# Tuning a nanobody against a chalcone/stilbene synthase domain

The target was a chalcone/stilbene synthase C-terminal domain-containing protein from Planctomycetota. Its binding site combined a helical surface, rich in tryptophan and histidine, with a neighbouring beta strand.

Target sequence: MSWRIGNHGFEMGLSRRVPELLRAHTRAWIEPWLAGHGLGTRDVGSWAVHPGGPSIITAVQQSLALDDQKVELSRRILRDHGNMSSPTVLFILDALMHANARRPWVTLAFGPGLAGEAMLLA

Starting nanobody: QVQLVESGGGLVQAGGSLRLSCAASGSISSFNAMGWYRQAPGKERELVAAIASDGTLKYADSVKGRFTISRDNAKNTVYLQMNSLKPEDTAVYYCNFRQTRRDGRILIERVYWGKGTPVTVSS

Computed backbone of the complex, before any changes:
């Protein structure tokens, strides 16, 4: 199965209530998933949240209680490239590689439905 | 796109029963796991029950013996039979479908959430 991060969610105009939904759902999803692979959220070196807007990054940060450092790459991408209408997983992975980001990596994207996609890269 | 449609919620007296259903629509092939979560006002979302493709079951301690999860893979539908309901079971119930994959060293998980179906248990 080939997965692409987030295109429809960010392009289809997610509702203004999406940050609240992410605060409610993200921890309950991500913490057990990481634990199933022997990791806590603090063990993740870098988080790459699809840059759908500052509020999306903030909602994930708050839900998972991440330090500013952990989301800095996501915020830099948003500042430098804006709210990208069709980002791909390859763009996010390329950004992590070029930033020499501390591993392991977790990428997150959200779309309509609500749907979420996560990748863990060691 | 996959959409999840919950049904079967409503108002019920303590001690009563409800059966929740959640069907996945849209163009899909299969899911690795299906489940139910709930969120009461002012509380964090919690897992209620889950069923994996291999038949493995998981229940929250608070519902063991009272709730039963089941699935119909041909219809991509998951059910939650809720018996002996208590006021503390009052919440919005969300179904969740998960697809997991490993591609070399990359672990990938995709999740879908329904919009939720409210359940109110009156004393």
């Amino acid at each position: 199965m080939s997965w692409r991060i987030g295109n429809h969610g960010f392009e289809m105009g997610l509702s203004r209530r999406v940050p609240e939904l992410l605060r409610a759902h993200t921890r309950a999803w991500i913490e057990p998933w990481l634990a199933g692979h022997g990791l806590g959220t603090r063990d993740v070196g870098s988080w790459a949240v699809h840059p759908g807007g500052p509020s999306i990054i903030t909602a994930v940060q708050q839900s998972l209680a991440l330090d500013d450092q952990k989301v800095e790459l996501s915020r830099r991408i948003l500042r430098d490239h804006g709210n990208m209408s069709s980002p791909t997983v390859l763009f996010i992975l390329d950004a992590l590689m070029h930033a020499n980001a501390r591993r392991p990596w977790v990428t997150l994207a959200f779309g309509p439905g609500l749907a979420g996609e996560a990748m863990l890269l060691a | 796109q996959v959409q999840l449609v919950e049904s079967g919620g409503g108002l019920v007296q303590a001690g009563g029963s409800l059966r929740l259903s959640c069907a996945a629509s849209g163009s899909i092939s299969s899911f690795n796991a299906m489940g139910w979560y709930r969120q009461a006002p002012g509380k964090e979302r919690e897992l209620v029950a889950a069923i994996a493709s291999d038949g493995t079951l998981k229940y929250a301690d608070s519902v063991k013996g009272r709730f039963t999860i089941s699935r119909d893979n041909a219809k991509n539908t998951v059910y939650l039979q809720m018996n002996s309901l208590k006021p503390e079971d009052t919440a919005v119930y969300y179904c969740n479908f998960r697809q997991t994959r490993r591609d070399g060293r990359i672990l990938i998980e995709r999740v879908y959430w329904g919009k939720g179906t409210p359940v109110t248990v009156s004393s």

All structures and binding outcomes here were computed rather than measured in a lab. Residues are numbered sequentially along each chain, without an antibody numbering scheme.

In the starting model, the nanobody's third binding loop, CDR3, ran alongside the target strand. Binder residues Leu107, Glu109, Val111 and the framework's Trp113 made backbone hydrogen bonds with target Leu120, Ala118, Gly116 and Leu114, respectively. Each mutant was built on the best design so far, called the working design.

## 1. Arg101 to Met and Arg105 to Trp

All told, the mutant with Arg101 to Met and Arg105 to Trp was predicted to bind more weakly. Binder position 101 had no stable contact before or after. Trp105, like the arginine, only grazed target Leu120 and Leu121, and also brushed Ala122. These contacts did not explain the loss, and the starting sequence remained the working design.

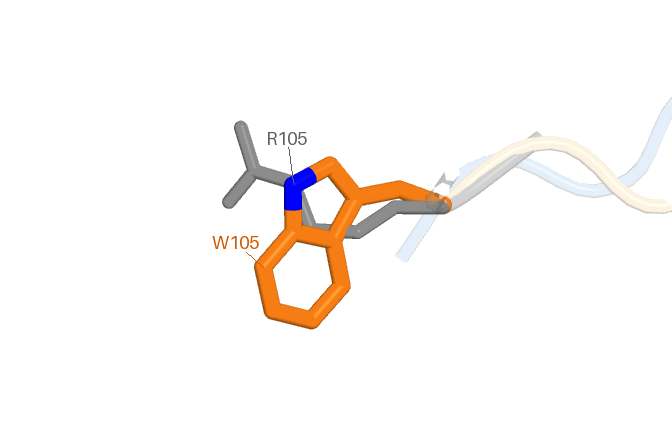
Arg105 to Trp, with the old side chain gray and the new one orange; target residues, blue in close-ups, are too distant to appear here. Throughout, dashed lines are the polar contacts of just the one model drawn; the text follows the consensus of the predictions, so the two can differ.

## 2. Leu107 to Val and Arg110 to Gly

With Leu107 to Val and Arg110 to Gly introduced, predicted affinity fell sharply. Leu107 had rested against target His37 and Leu120, while Arg110 lay against target Trp3 and formed a salt bridge with Glu117. The mutant could not be placed reliably and was dropped. Valine shortens the hydrophobic reach and glycine removes the charge, so either could have contributed.

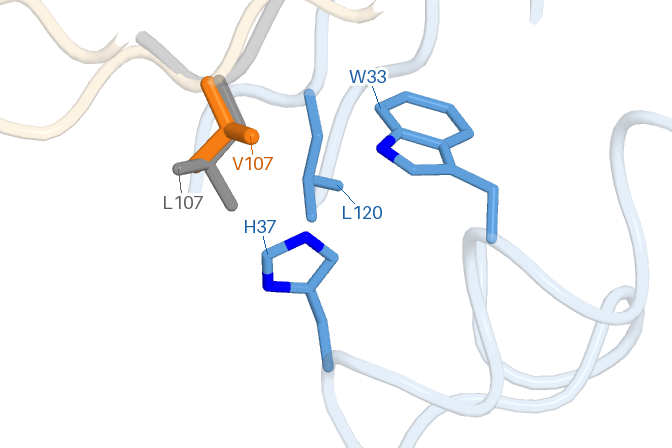
Leu107 to Val, beside target Trp33, His37 and Leu120.

## 3. Leu107 to Val and Glu109 to Leu

Under Leu107 to Val and Glu109 to Leu, the modelled interaction was strongly disfavoured. Glu109 had hydrogen-bonded to target Trp29 and leaned on Trp33. Leucine might seem a natural neighbour for tryptophans, but its side chain cannot accept a hydrogen bond. That was one plausible cost, although this discarded mutant gave no dependable structure to inspect.

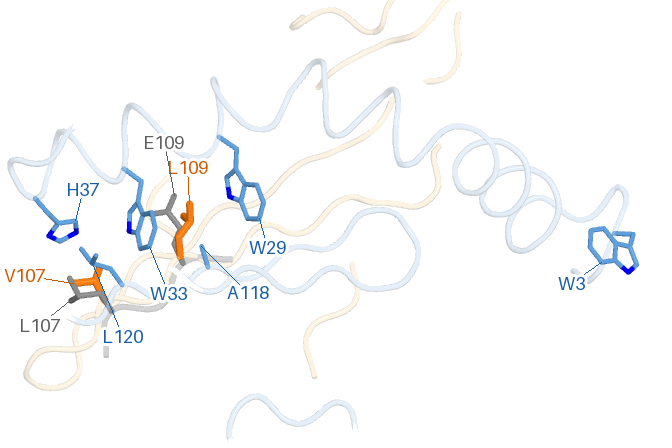
Leu107 to Val and Glu109 to Leu, near target Trp29, Trp33, His37 and Leu120.

## 4. Leu107 to Thr and Glu109 to Leu

Introduced into the binder, Leu107 to Thr and Glu109 to Leu severely compromised computed affinity. Threonine resembles valine in shape but carries a hydroxyl, and that added polarity did not rescue the pairing with Leu109. The binding arrangement was again uncertain, and neither replacement was kept.

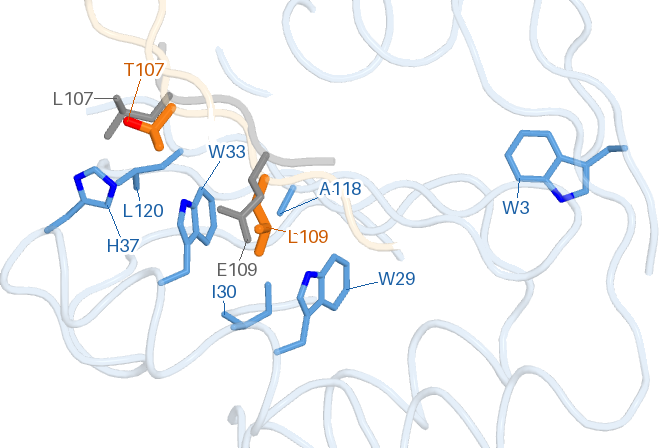
Leu107 to Thr and Glu109 to Leu, near target Trp29, Ile30, Trp33 and His37.

## 5. Ile106 to Tyr and Val111 to Tyr

When Ile106 to Tyr and Val111 to Tyr were applied, binding was expected to weaken. Tyr106 retained isoleucine's packing against target Met119 and Leu121 and also reached Leu93. Tyr111 still touched target Trp29 and kept its backbone bond to Gly116, but no longer packed against that glycine. Losing valine's close fit may have outweighed the added contact, and the pair was set aside.

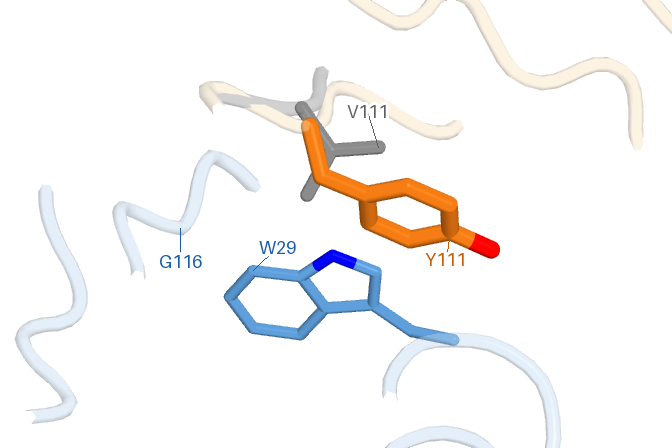
Val111 to Tyr, beside target Trp29 and Gly116.

## 6. Leu107 to Tyr and Arg110 to Trp

Following Leu107 to Tyr and Arg110 to Trp, predicted binding was far worse than for the working design, which stayed in place. No trustworthy complex emerged to show how tyrosine met target His37 and Leu120. Tryptophan could not reproduce Arg110's salt bridge to target Glu117, a possible cause that this pairing alone could not establish.

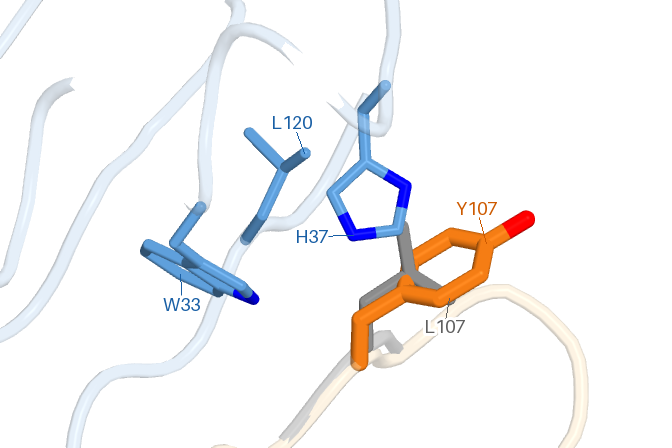
Leu107 to Tyr, beside target Trp33, His37 and Leu120.

## 7. Gln99 to Trp and Arg110 to Gly

Overall, the mutant with Gln99 to Trp and Arg110 to Gly bound more weakly in the prediction. Gln99 had made no lasting contact, whereas Trp99 settled against target Glu117. Gly110 merely skimmed target Gly116 and Glu117, giving up arginine's packing and salt bridge. Elsewhere, binder Glu109 gained packing against target Trp29, while binder Glu44 lost its salt bridge to target Arg27. The new packing apparently could not cover the losses, and the mutant was dropped.

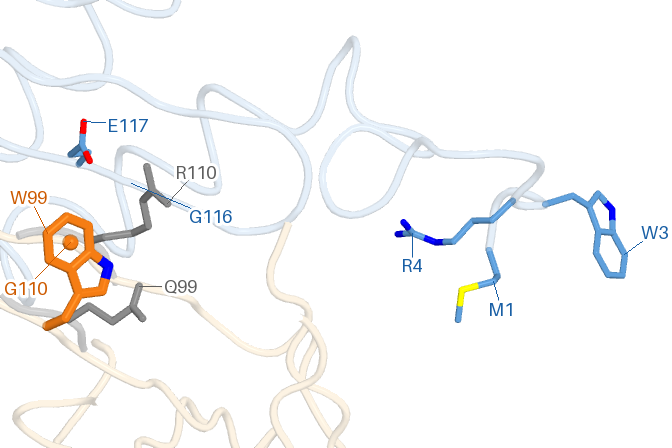
Gln99 to Trp and Arg110 to Gly, near target Trp3, Gly116 and Glu117.

## 8. Gln99 to Asn and Glu109 to Tyr

With Gln99 to Asn and Glu109 to Tyr in place, computed affinity fell steeply. Binder position 99 still had no regular partner. Tyr109 lay against target Trp29 and Trp33 and held the backbone bond to Ala118, but the hydrogen bond to Trp29 disappeared. Binder Trp113 also lost its backbone bond to target Leu114, suggesting that the bulky ring disturbed the strand pairing. Neither replacement went forward.

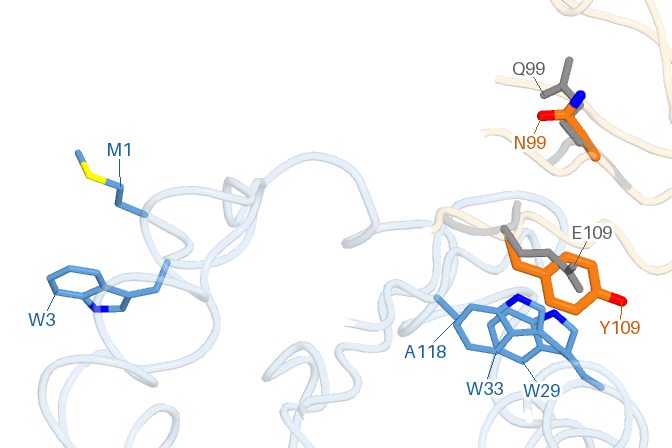
Gln99 to Asn and Glu109 to Tyr, near target Trp29, Trp33 and Ala118.

## 9. Arg101 to Val and Arg110 to Val

Under Arg101 to Val and Arg110 to Val, interaction was predicted to be heavily disfavoured. The mutant had no reliable placement and was discarded. Of the two arginines, only Arg110 had engaged the target consistently, making its lost charge pairing with target Glu117 the likelier explanation.

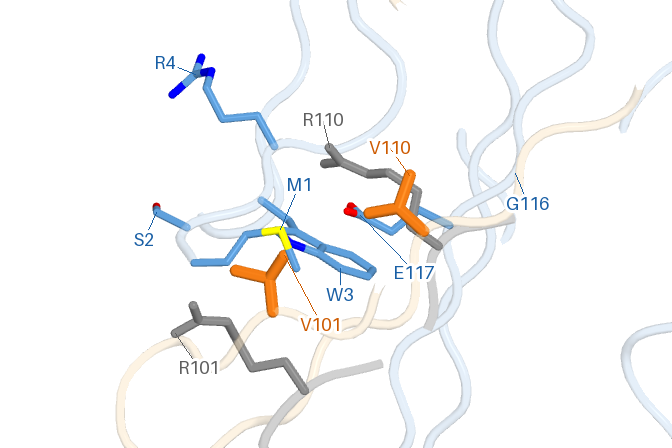
Arg101 to Val and Arg110 to Val, overlaid on the earlier design's pose near target Trp3, Gly116 and Glu117.

## 10. Ile106 to Phe and Val111 to Asp

Together, Ile106 to Phe and Val111 to Asp gave a greatly reduced predicted affinity. Phenylalanine preserved the hydrophobic character that had faced target Met119 and Leu121. Aspartate, however, put a charge where valine had nestled against target Trp29 and Gly116. The cost of burying that charge could explain the result, but the geometry was too uncertain to tell. The working design stood.

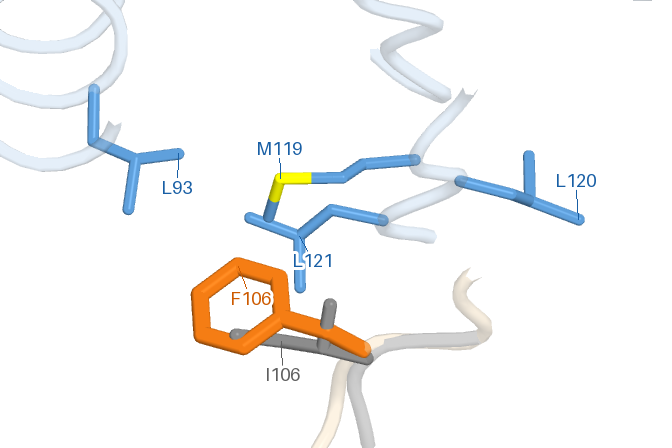
Ile106 to Phe, beside target Leu93, Met119, Leu120 and Leu121.

## 11. Leu107 to Tyr and Glu109 to Ser

When Leu107 to Tyr and Glu109 to Ser were applied, binding was predicted to strengthen, and both entered the working design. Tyr107 preserved leucine's contacts with target His37 and Leu120. Ser109, like glutamate, hydrogen-bonded to target Trp29 and touched Trp33. Both backbone bonds survived, although binder Glu44 lost its salt bridge to target Arg27.

With the same partners at both positions, the contacts did not readily explain the gain. Perhaps serine supplied the hydrogen bond without burying a charge, while tyrosine offered a broader packing surface. Tyrosine's presence here also pointed to Trp110 as the likelier problem in mutant 6.

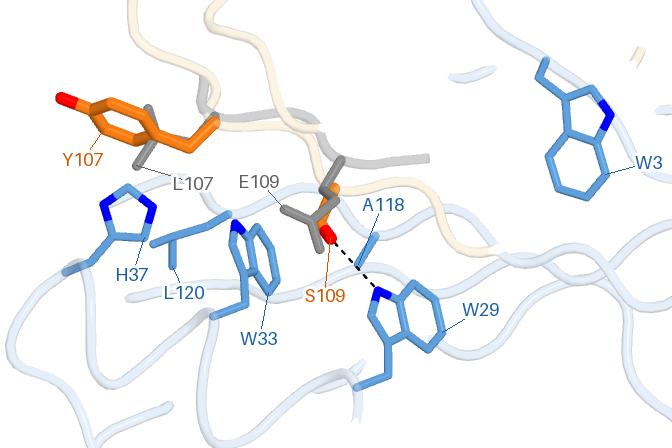
Leu107 to Tyr and Glu109 to Ser, near target Trp29, Trp33, His37 and Leu120.

## 12. Arg101 to Leu and Ser109 to Lys

Following Arg101 to Leu and Ser109 to Lys, modelled binding was much poorer than for the new working design. No convincing complex was found, and the pair was dropped. Since Arg101 had no persistent contact, suspicion fell on lysine, a long, positively charged side chain where little serine had fitted against target Trp29 and Trp33.

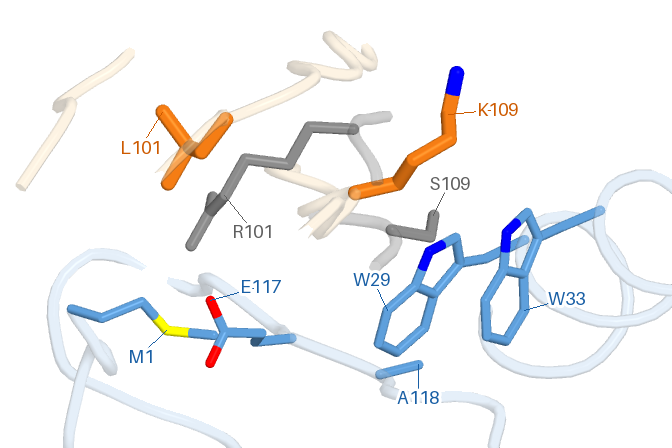
Arg101 to Leu and Ser109 to Lys, overlaid on the earlier design's pose near target Trp29, Trp33 and Ala118.

## 13. Arg101 to Asn and Asp103 to Leu

All told, the mutant with Arg101 to Asn and Asp103 to Leu was predicted to bind about as well as the working design. Neither position held on to the target before or after, consistent with that tolerance. Binder Arg98 gained a hydrogen bond to the backbone of target Ala28 without evident benefit, and the replacements were not retained.

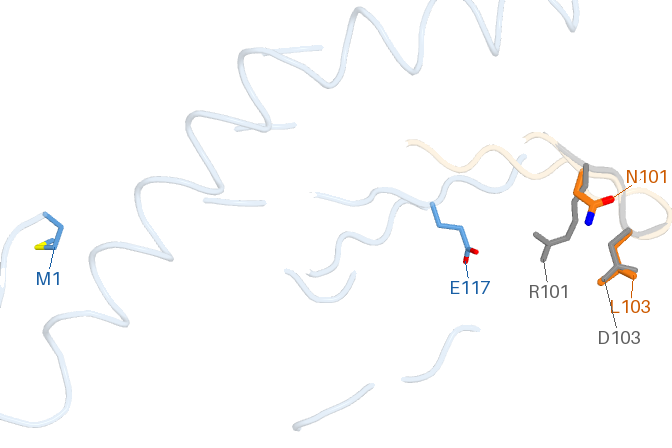
Arg101 to Asn and Asp103 to Leu, with target Met1 and Glu117.

## 14. Arg98 to Phe and Tyr112 to Trp

With Arg98 to Phe and Tyr112 to Trp introduced, predicted affinity rose, and both joined the working design. Arg98 had only brushed target Ala28, Trp29 and Pro32, whereas Phe98 packed against Trp29. Trp112 covered target Ala115 as tyrosine had, and binder Arg45 gained packing against target Ala24. An aromatic partner for the target's tryptophan was a plausible source of the gain, though the larger ring at 112 may also have helped.

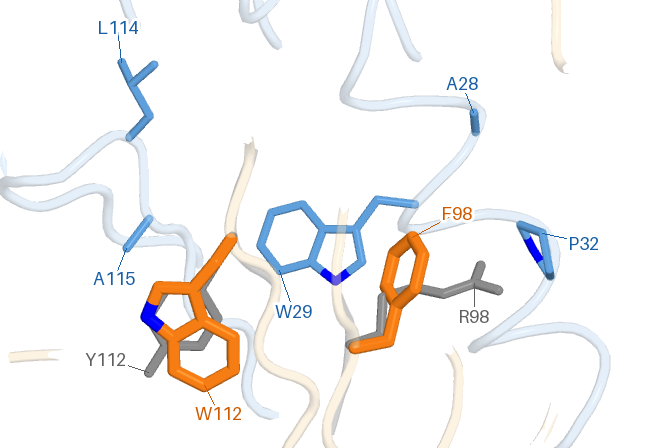
Arg98 to Phe and Tyr112 to Trp, near target Ala28, Trp29, Pro32 and Ala115.

## 15. Ser109 to Pro and Val111 to His

Under Ser109 to Pro and Val111 to His, the computed interaction was strongly disfavoured. Proline lacks both serine's hydroxyl and a backbone NH, so it probably disrupted the bonds to target Trp29 and Ala118. Histidine added bulk and polarity where valine had met target Trp29 and Gly116. Without a credible bound structure neither idea could be checked, and the mutant was rejected.

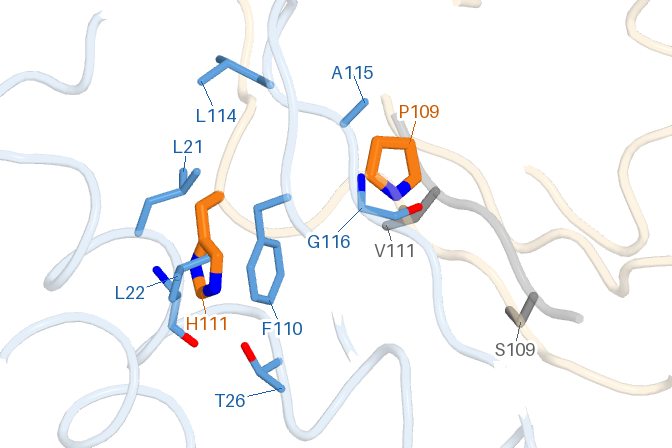
Ser109 to Pro and Val111 to His, overlaid on the earlier design's pose with target Phe110, Leu114, Ala115 and Gly116.

## 16. Tyr107 to Lys and Val111 to Thr

Introduced together, Tyr107 to Lys and Val111 to Thr badly compromised predicted affinity. The nanobody shifted on the target. Lys107 abandoned tyrosine's contacts with target His37 and Leu120, including the backbone bond, and formed a salt bridge with Glu117. Thr111 left target Trp29 and Gly116 and only grazed Leu121, while binder Arg45 lost its packing against target Ala24. The new salt bridge seemed a poor trade for the original strand alignment, and neither replacement was kept.

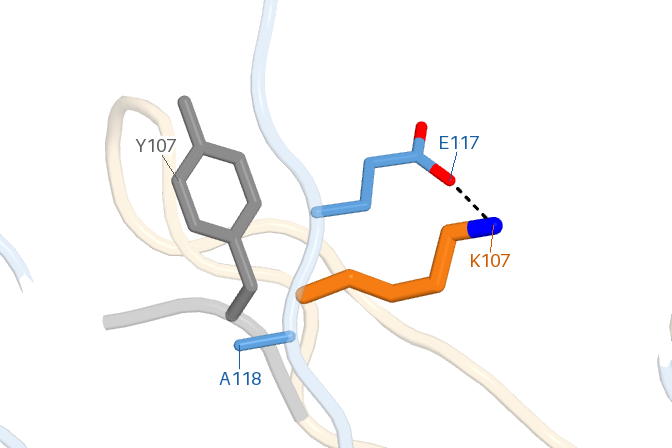
Tyr107 to Lys near target Glu117 and Ala118, with the old binder overlaid on the new pose.

## 17. Tyr107 to Val and Arg110 to Thr

When Tyr107 to Val and Arg110 to Thr were applied, binding was expected to weaken greatly. Val107 touched target Trp33 and His37 and kept its backbone bond to Leu120, but stopped packing against that leucine. Thr110 offered target Glu117 a hydrogen bond in place of arginine's packing and salt bridge. Binder Arg45 also lost its hydrogen bond to the backbone of target Ala24. The shorter side chains appeared to be only partial substitutes, and the pair was discarded.

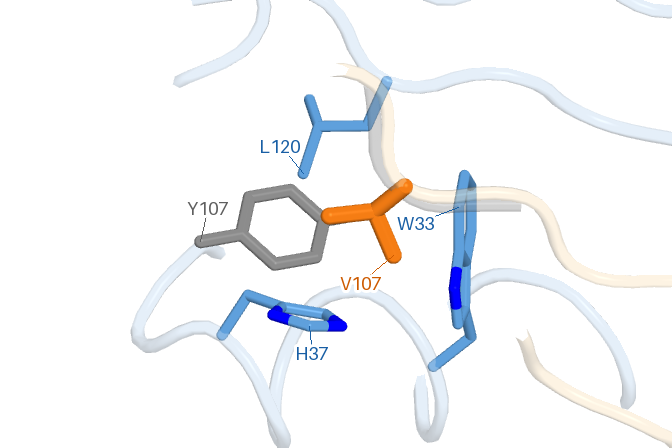
Tyr107 to Val, beside target Trp33, His37 and Leu120.

## 18. Tyr107 to Gln and Val111 to Trp

Following Tyr107 to Gln and Val111 to Trp, predicted binding fell far below that of the working design, which was retained. The mutant's position on the target was unresolved. Glutamine removed the ring that had met target His37 and Leu120, and tryptophan may have been too large for valine's place beside target Trp29 and Gly116.

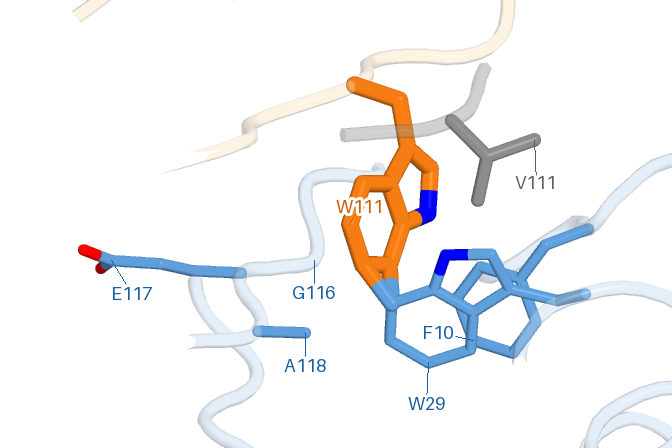
Val111 to Trp, near target Phe10, Trp29 and Gly116.

## What this target wants from a binder

The best design was mutant 14, carrying Arg98 to Phe, Leu107 to Tyr, Glu109 to Ser and Tyr112 to Trp. It was predicted to bind far better than the starting nanobody, with a confidently modelled interface.

Final nanobody: QVQLVESGGGLVQAGGSLRLSCAASGSISSFNAMGWYRQAPGKERELVAAIASDGTLKYADSVKGRFTISRDNAKNTVYLQMNSLKPEDTAVYYCNFFQTRRDGRIYISRVWWGKGTPVTVSS

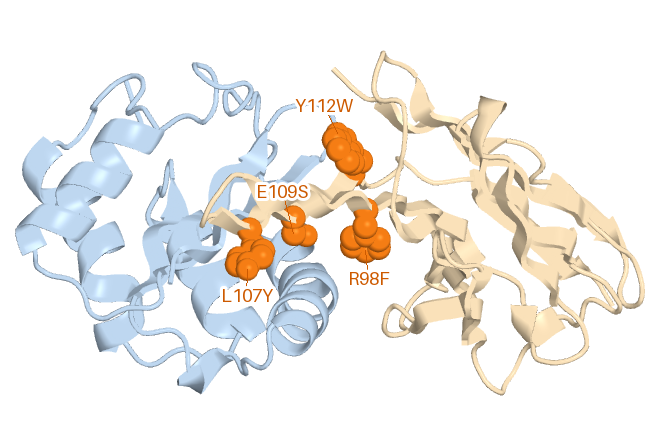
The whole final complex, with the target pale blue, the binder pale orange and side chains that differ from the start as orange spheres.

The predictions favoured a CDR3 paired with the target strand through the backbones of binder residues 107, 109 and 111, continuing into framework Trp113. Because replacements came in pairs, individual side-chain preferences remain inferences.

Along that stretch, they favoured tyrosine or leucine at 107 against target His37 and Leu120, a small hydrogen-bonding serine at 109 beside target Trp29, arginine at 110 opposite target Glu117, and compact, hydrophobic valine at 111. The aromatic pair Phe98 and Trp112 suited target Trp29 and Ala115, respectively. Binder Ile106 covered target Met119 and Leu121, while binder Arg45, Ile108 and Trp113 supplied further contacts but were never varied.

The predictions argued against short branched or flexible polar residues at binder position 107, against leucine, tyrosine, lysine or proline at 109, and against added bulk or polarity at 111. Every mutant that gave up Arg110 was predicted to bind more weakly. New packing was favoured only in a design that also preserved the strand pairing, the hydrogen bond to target Trp29 and the salt bridge to target Glu117.